# Nanobody mutations against a putative acetyltransferase

The target is a putative acetyltransferase from Actinomycetes.

Target sequence, possibly a single domain: MLGRLAIRHRLTPALEKAGGHIGYDVRPSARRQRHATAMLAAALPLACSLGITHALLTCDETNTASQRVIEANGGRSIDMAGHKRRYQVPTS

Starting nanobody, numbered sequentially along the chain: QLQLVESGGGLVQAGGSLRLSCTASGFSSRMGWFRQGPGKEREFVASIIVSDGSTNYADSVKGRFTISRDNAKNTLYLQMNSLKSEDTAVYYCAADETIYLYDGRPILLGDYWGKGTRVTVSS

A model of the two together, with the target as the first chain:
């Protein structure tokens, strides 16, 4: 299994802070980062079809691998929620 | 809490057809069917992603069963053709609010379940 991804149509208050619209597993290896980048890219049209025009994603501030994956998909940092950096990713 | 109500189960002869229905009370991102035969573990049958209509089927039912959905009625259907005795089971409607992808493949987990409808296939 190369990766798991979840797309959540609605944000609960907990998901606003720590889960977001899209969650996935990333490990710090170049091979896994390329697979995670492609996995997120493939999920964005599906999120768009659910009506999510800008997907909220979060990752730990120390998780540079996940930050690179999000940024490679056009993600932009918006703020911090605790130790989590929050991103918006356009779905189209 | 999402409510799922199945109907359409019954007794049918082998080779026959039956259509199951499931009405949902609210939003879901993916719906589908599981079944549990006598003395067996629950198994996946079919699923559909609500937003784009893409489907997935267990190998044991491919070519015989068709899943579909009426978006206006929020109703899921399972058309079962060429029924066999091994299709005898309680059929459960299931739904997820979250879309789960494993290696890019959508998987129905069954966050919510209906009460089930019994299908008996006789020879």
């Amino acid at each position: 299994m190369l990766g798991r991804l979840a797309i959540r149509h609605r944000l609960t208050p907990a998901l606003e802070k720590a889960g977001g619209h899209i969650g996935y597993d990333v490990r710090p290896s170049a091979r896994r980062q390329r697979h995670a980048t492609a996995m997120l890219a493939a999920a964005l049209p599906l999120a768009c079809s659910l009506g999510i025009t800008h997907a909220l994603l979060t990752c730990d501030e120390t998780n540079t691998a996940s930050q690179r994956v999000i940024e490679a998909n056009g993600g932009r940092s918006i703020d911090m929620a605790g130790h989590k950096r929050r991103y918006q990713v356009p779905t189209s | 809490q999402l409510q799922l109500v199945e109907s359409g189960g019954g007794l049918v002869q082998a080779g026959g057809s039956l259509r199951l229905s499931c009405t949902a009370s609210g939003f879901s991102s993916r719906m589908g069917w599981f079944r549990q035969g006598p003395g067996k573990e629950r198994e996946f049958v079919a699923s559909i992603i609500v937003s784009d209509g893409s489907t997935n089927y267990a190998d044991s039912v491919k070519g015989r069963f068709t899943i579909s959905r009426d978006n206006a009625k929020n109703t899921l259907y399972l058309q079962m053709n060429s029924l066999k005795s091994e299709d005898t089971a309680v059929y459960y409607c299931a739904a997820d609010e979250t879309i789960y992808l494993y290696d890019g493949r959508p998987i129905l987990l069954g966050d919510y379940w209906g009460k089930g409808t019994r299908v008996t296939v006789s020879s």

All structures and binding changes are computed predictions, unconfirmed by measurement.

## 1. Glu97→Tyr

Compared with the starting design, the binder carrying Glu97→Tyr shows a large predicted loss of affinity. Glu97 only grazes target Ile7 and His9, yet the candidate has no reliable binding pose. Such slight contacts do not explain the loss.

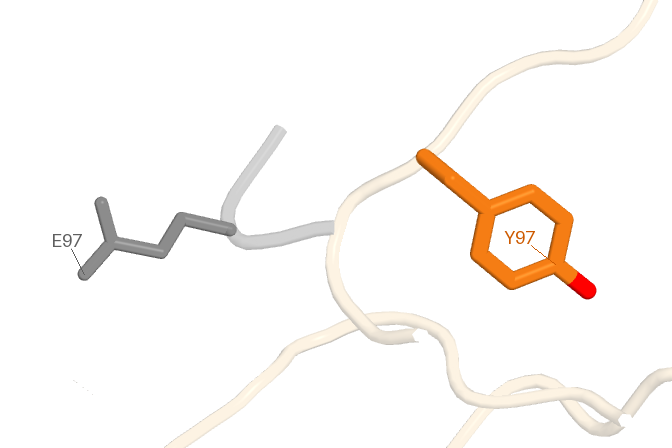
Glu97→Tyr overlaid on the earlier pose, with the old side chain gray and the new orange; target residues, blue elsewhere, are too distant to appear. Throughout, dashed lines are the polar contacts of just the one model drawn; some don't hold up in repeat predictions, and the text doesn't count them.

## 2. Glu97→Asn

Glu97→Asn is predicted to reduce affinity sharply relative to the starting design, still the incumbent. The pose is again uncertain. Both replacements remove a negative charge, which may matter near the target's arginine-rich N-terminal segment.

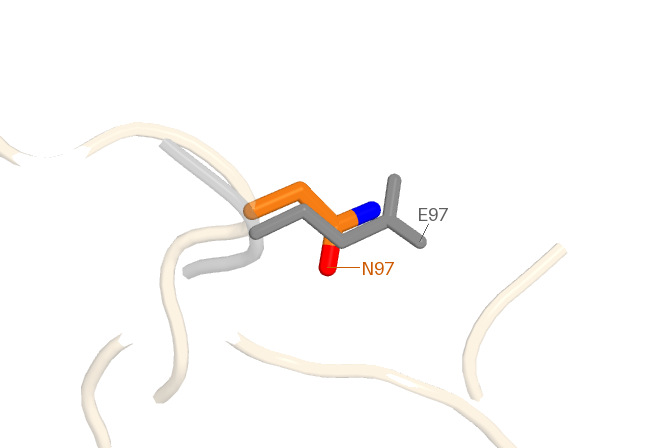
Glu97→Asn, with no target residue near enough to show.

## 3. Ile49→Leu and Asp52→Thr

Ile49→Leu with Asp52→Thr is expected to leave the nanobody better able to bind. Position 49 still brushes target Leu46, while the light contact of position 52 moves from Leu46 to Ser49 on the same target helix. Elsewhere, binder Tyr100 gains packing against target Ala6, and binder Tyr102 loses it against target Met1. Neither mutation can be credited alone, and both enter the new incumbent.

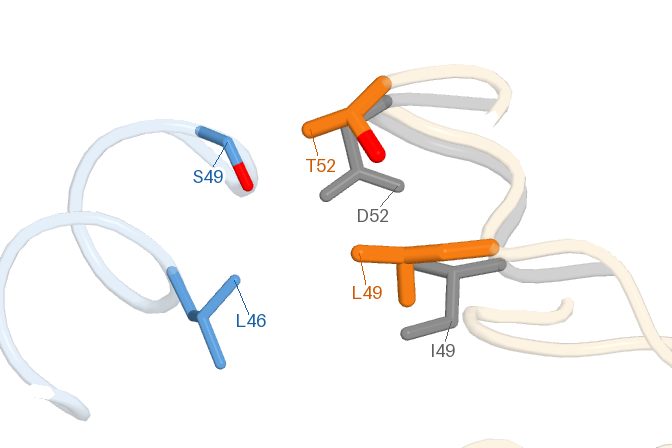
Ile49→Leu and Asp52→Thr beside target Leu46 and Ser49.

## 4. Leu101→Phe and Asp103→His

For Leu101→Phe with Asp103→His, the prediction is much weaker binding. In the incumbent, Leu101 pairs its backbone with target Leu5 and packs against target Leu5 and Leu46, while Asp103 hydrogen-bonds to the backbone of target Gly3. The candidate cannot be placed reliably, perhaps because the bulkier rings disturb this pairing.

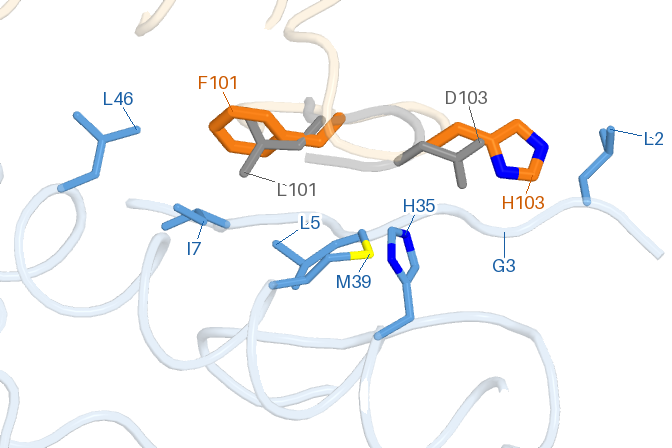
Leu101→Phe and Asp103→His with target residues including Gly3, Leu5 and Leu46.

## 5. Phe27→Asn

Against the incumbent, the binder carrying Phe27→Asn shows a steep drop in computed affinity. Phe27 rests against target His9, and no dependable pose emerges after the change. A small polar amide probably cannot replace the ring's broad packing surface.

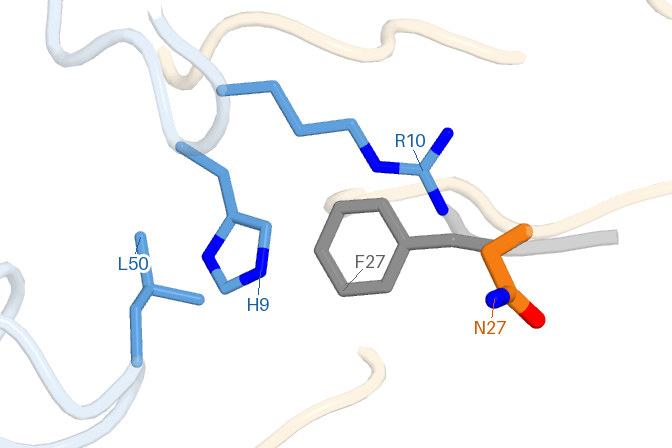
Phe27→Asn near target His9, Arg10 and Leu50.

## 6. Ser51→Asn and Ile99→Phe

Ser51→Asn with Ile99→Phe is predicted to reduce affinity greatly. Binder Ser51 hydrogen-bonds to target Ser49. Binder Ile99 pairs its backbone with target Ile7 and nestles among target Ile7, Leu46 and Leu50. The candidate's placement is unresolved. Phenylalanine may crowd this hydrophobic patch, although either mutation could be responsible.

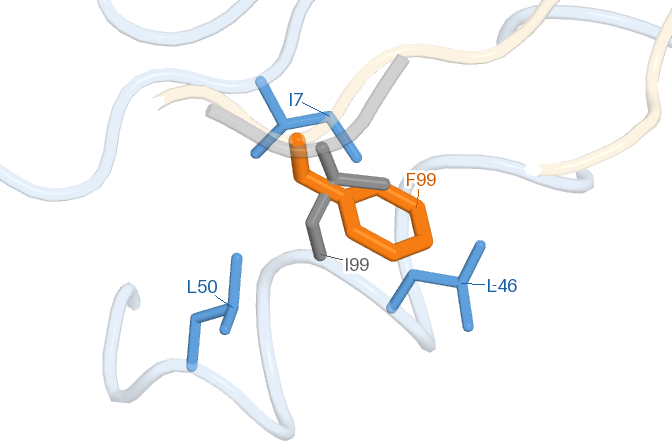
Ile99→Phe among target Ile7, Leu46 and Leu50.

## 7. Thr98→Val and Ile99→Tyr

Thr98→Val with Ile99→Tyr is expected to leave the nanobody far less able to bind, and no convincing complex results. Valine removes the hydroxyl of Thr98, a residue that lies against target Ala6. Tyrosine brings a large ring with a polar tip to the aliphatic patch around binder Ile99, a plausible but unisolated cause.

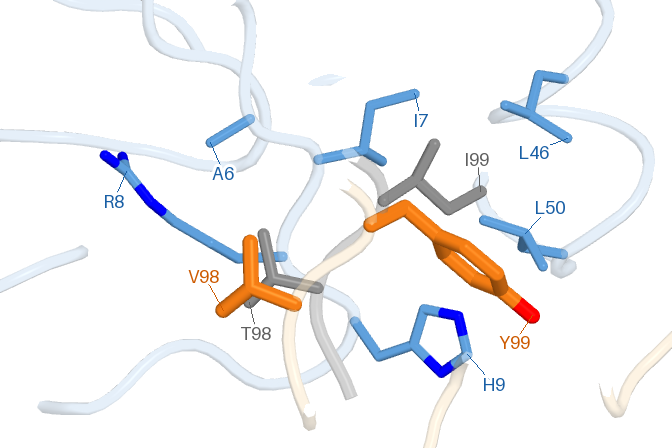
Thr98→Val and Ile99→Tyr with target residues including Ala6, Ile7, Leu46 and Leu50.

## 8. Phe27→Val

For Phe27→Val, the computed verdict is much worse than the incumbent. The ring that meets target His9 is gone, and the pose becomes uncertain. Valine is nonpolar, so hydrophobicity alone seems insufficient here.

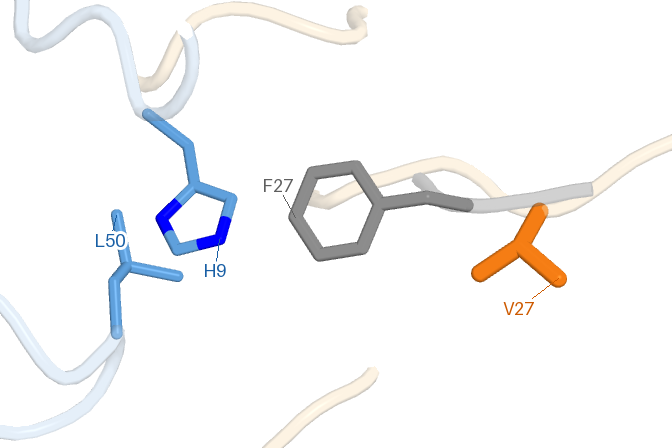
Phe27→Val beside target His9 and Leu50.

## 9. Phe27→Thr and Glu97→Ala

Relative to the incumbent, the binder carrying Phe27→Thr and Glu97→Ala shows a large predicted loss of affinity and lacks a trustworthy pose. It gives up both the ring against target His9 and a carboxylate near target His9 and Arg10. Both positions appear sensitive when changed alone, so either may contribute.

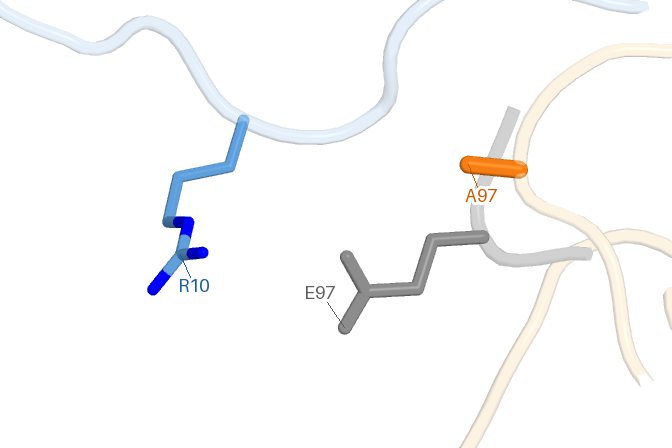
Glu97→Ala overlaid on the earlier pose, near target Arg10.

## 10. Phe27→Tyr and Ile99→Tyr

Phe27→Tyr with Ile99→Tyr is predicted to weaken binding severely, leaving no well-defined pose. Position 27, which contacts target His9 in the incumbent, stays aromatic, while a ring again replaces the isoleucine beside target Ile7, Leu46 and Leu50. The repetition suggests crowding at position 99, but does not clear Tyr27.

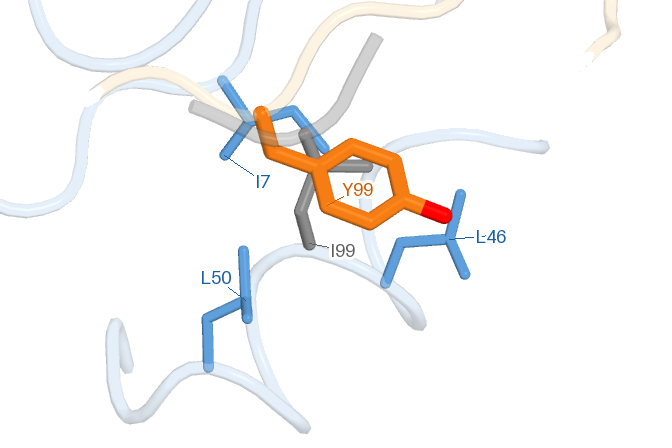
Ile99→Tyr among target Ile7, Leu46 and Leu50.

## 11. Phe27→Trp

Phe27→Trp is expected to leave the nanobody much less able to bind than the incumbent. Tryptophan keeps the packing against target His9 and also reaches target Leu50, so the contacts do not account for the loss. A larger aromatic surface is not necessarily a better fit.

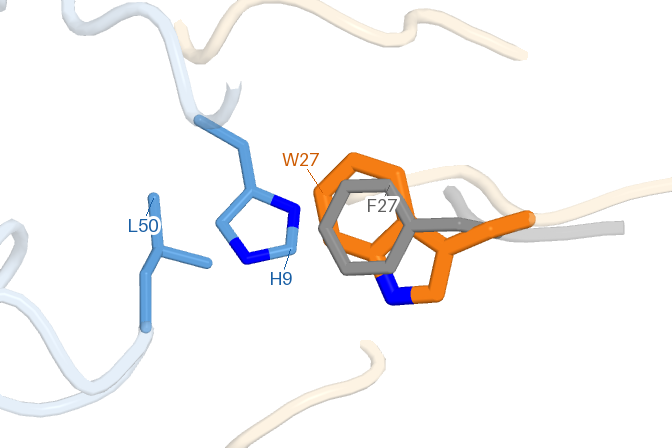
Phe27→Trp beside target His9 and Leu50.

## 12. Thr52→Ile and Ile107→Val

For Thr52→Ile with Ile107→Val, the prediction is stronger binding. Thr52 skims target Ser49, whereas Ile52 also lightly meets target Leu46. Position 107 makes no persistent target contact in either form. A more hydrophobic side chain may suit this helix surface, but the effects are not separated. The candidate becomes the incumbent.

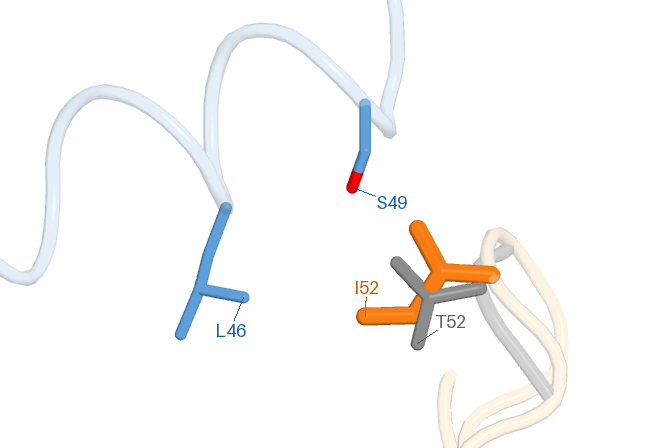
Thr52→Ile beside target Leu46 and Ser49.

## 13. Thr98→Asp

Compared with the incumbent, the binder carrying Thr98→Asp shows a gain in predicted affinity. Thr98 lies against target Ala6. Asp98 instead packs against target Ile7 and Arg8 and hydrogen-bonds to both the backbone and side chain of target His9. Binder Glu97 also gains a backbone hydrogen bond to that histidine. The carboxylate probably anchors this target loop, perhaps helped by the positive charge of Arg8. The mutation is carried forward.

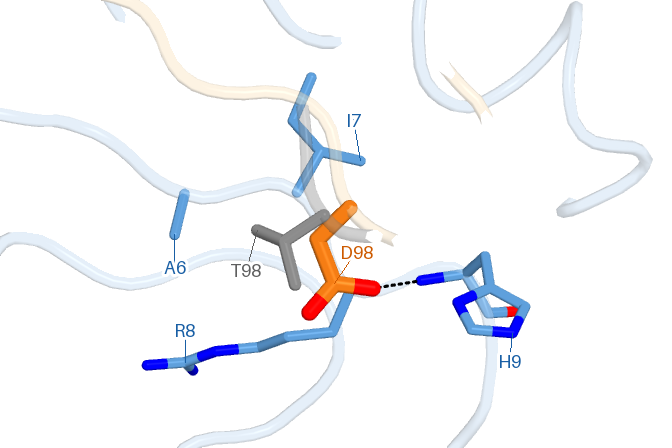
Thr98→Asp alongside target Ala6, Ile7, Arg8 and His9.

## 14. Asp98→Thr and Tyr100→Asn

Asp98→Thr with Tyr100→Asn is predicted to reduce affinity relative to the new incumbent. Thr98 retains only packing against target Ile7, and binder positions 97 and 98 both lose their hold on target His9. Position 100 trades packing against target Ala6 for a hydrogen bond to target Arg4, which apparently does not compensate.

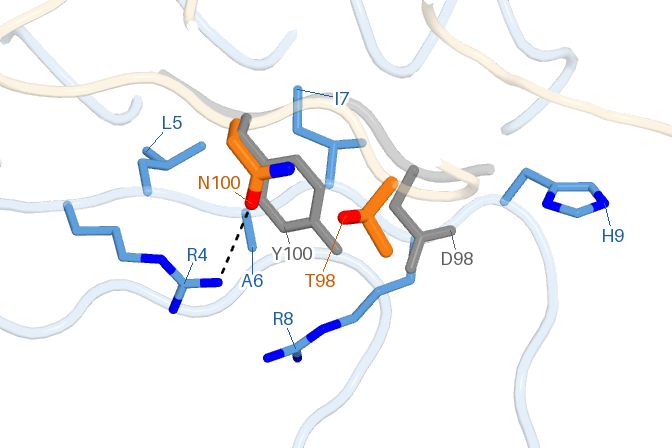
Asp98→Thr and Tyr100→Asn along target Arg4 through His9.

## 15. Phe27→Ser and Leu49→Val

Phe27→Ser with Leu49→Val is expected to leave the nanobody far less able to bind, with its placement in doubt. Leu49 only grazes target Leu46. Losing the ring against target His9 is the likelier cause, given the single mutations at position 27.

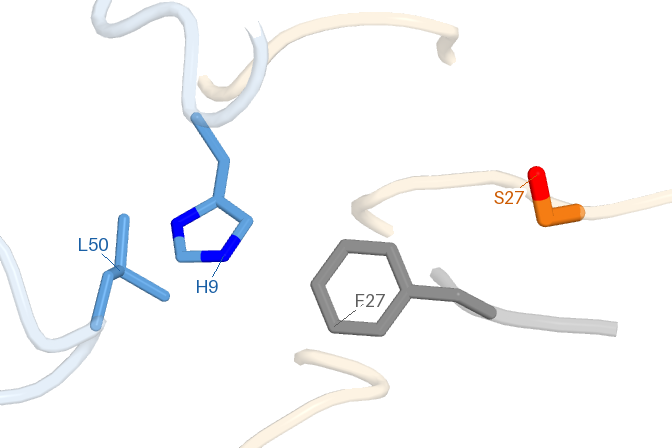
Phe27→Ser beside target His9 and Leu50.

## 16. Glu97→Arg and Asp98→Thr

For Glu97→Arg with Asp98→Thr, the computed verdict is much worse, and no reliable pose remains. Both acidic residues that engage target His9 are replaced. The added positive charge may also be repelled by target Arg8 and Arg10.

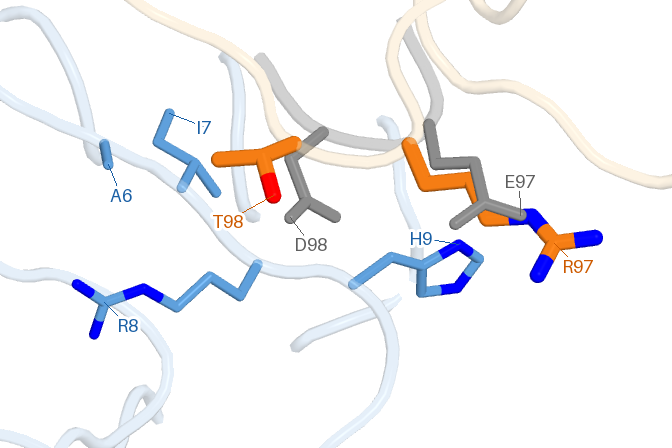
Glu97→Arg and Asp98→Thr alongside target Ala6 through His9.

## 17. Phe27→Thr and Glu97→Tyr

Against the incumbent, the binder carrying Phe27→Thr and Glu97→Tyr shows a loss of predicted affinity. Tyr97 packs against target His9 and Arg10, but Thr27 scarcely reaches that histidine. Position 97 loses its backbone hydrogen bond to it, and binder Asp98 loses its bond to the histidine side chain. A pose persists, unlike in candidates 1 and 9, possibly because the intervening mutations help support the interface.

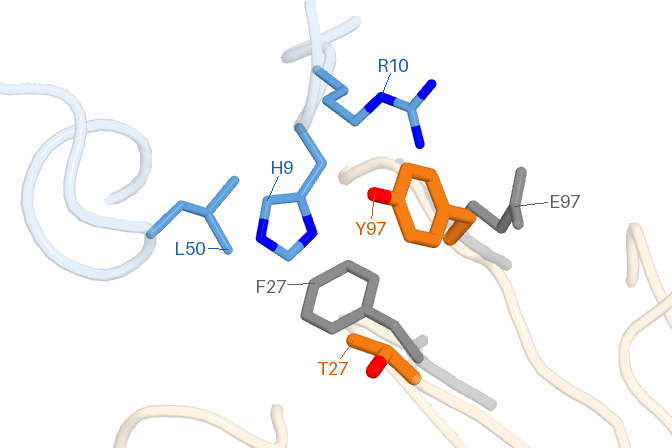
Phe27→Thr and Glu97→Tyr near target His9, Arg10 and Leu50.

## 18. Ile52→Leu and Leu101→Asp

Ile52→Leu with Leu101→Asp is predicted to reduce affinity drastically, and the candidate has no credible pose. Ile52 makes only glancing contact with target Ser49, whereas Leu101 sits against target Leu5, Ala43 and Leu46. Placing a charge in that nonpolar patch is the more plausible cause, though it is not tested alone.

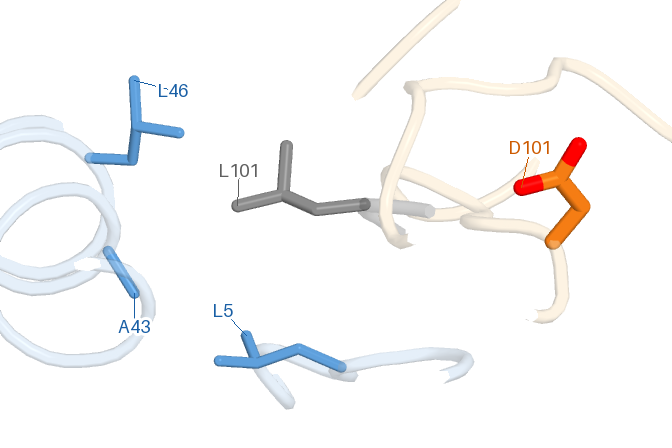
Leu101→Asp overlaid on the earlier pose, among target Leu5, Ala43 and Leu46.

## Final design and target preferences

The best design is candidate 13, which carries Ile49→Leu, Asp52→Ile, Thr98→Asp and Ile107→Val. It is predicted to bind far better than the starting nanobody, and its interface is modelled with moderate confidence.

Final sequence: QLQLVESGGGLVQAGGSLRLSCTASGFSSRMGWFRQGPGKEREFVASILVSIGSTNYADSVKGRFTISRDNAKNTLYLQMNSLKSEDTAVYYCAADEDIYLYDGRPVLLGDYWGKGTRVTVSS

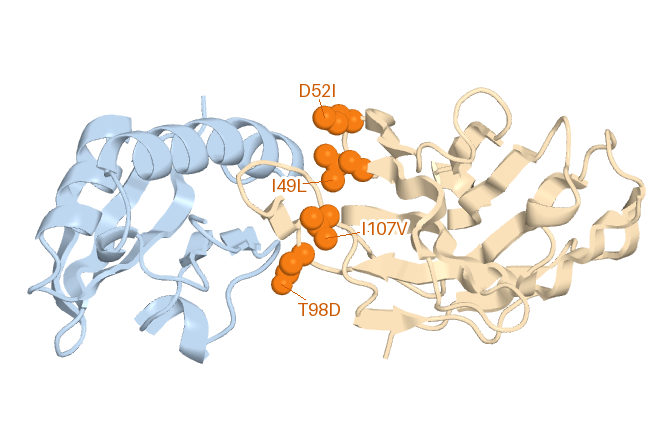
The final complex, with the target pale blue, the binder pale orange and side chains that differ from the start as orange spheres.

The predictions favor a binder loop that runs along the target's N-terminal strand and its flanking loops, with Ile99, Leu101 and Asp103 making backbone hydrogen bonds to target Ile7, Leu5 and Gly3, respectively. Aliphatic side chains at binder positions 99 and 101 fill the hydrophobic patch between that strand and the helix bearing Leu46. Binder Tyr100 covers target Ala6, while binder Tyr102 and Leu109 lie against target Arg4.

Around target His9, the favored binder residues are Phe27, Glu97 and the hydrogen-bond acceptor Asp98, the only improvement isolated by a single mutation. At the helix, binder Ser51 hydrogen-bonds to target Ser49, and uncharged residues at binder position 52 accompany predicted gains.

The predictions argue against replacing Phe27 with smaller residues or tryptophan, and against removing the acids at 97 and 98. They also disfavor aromatic rings at 99 or 101 and a negative charge at 101, although that evidence comes only from paired mutations.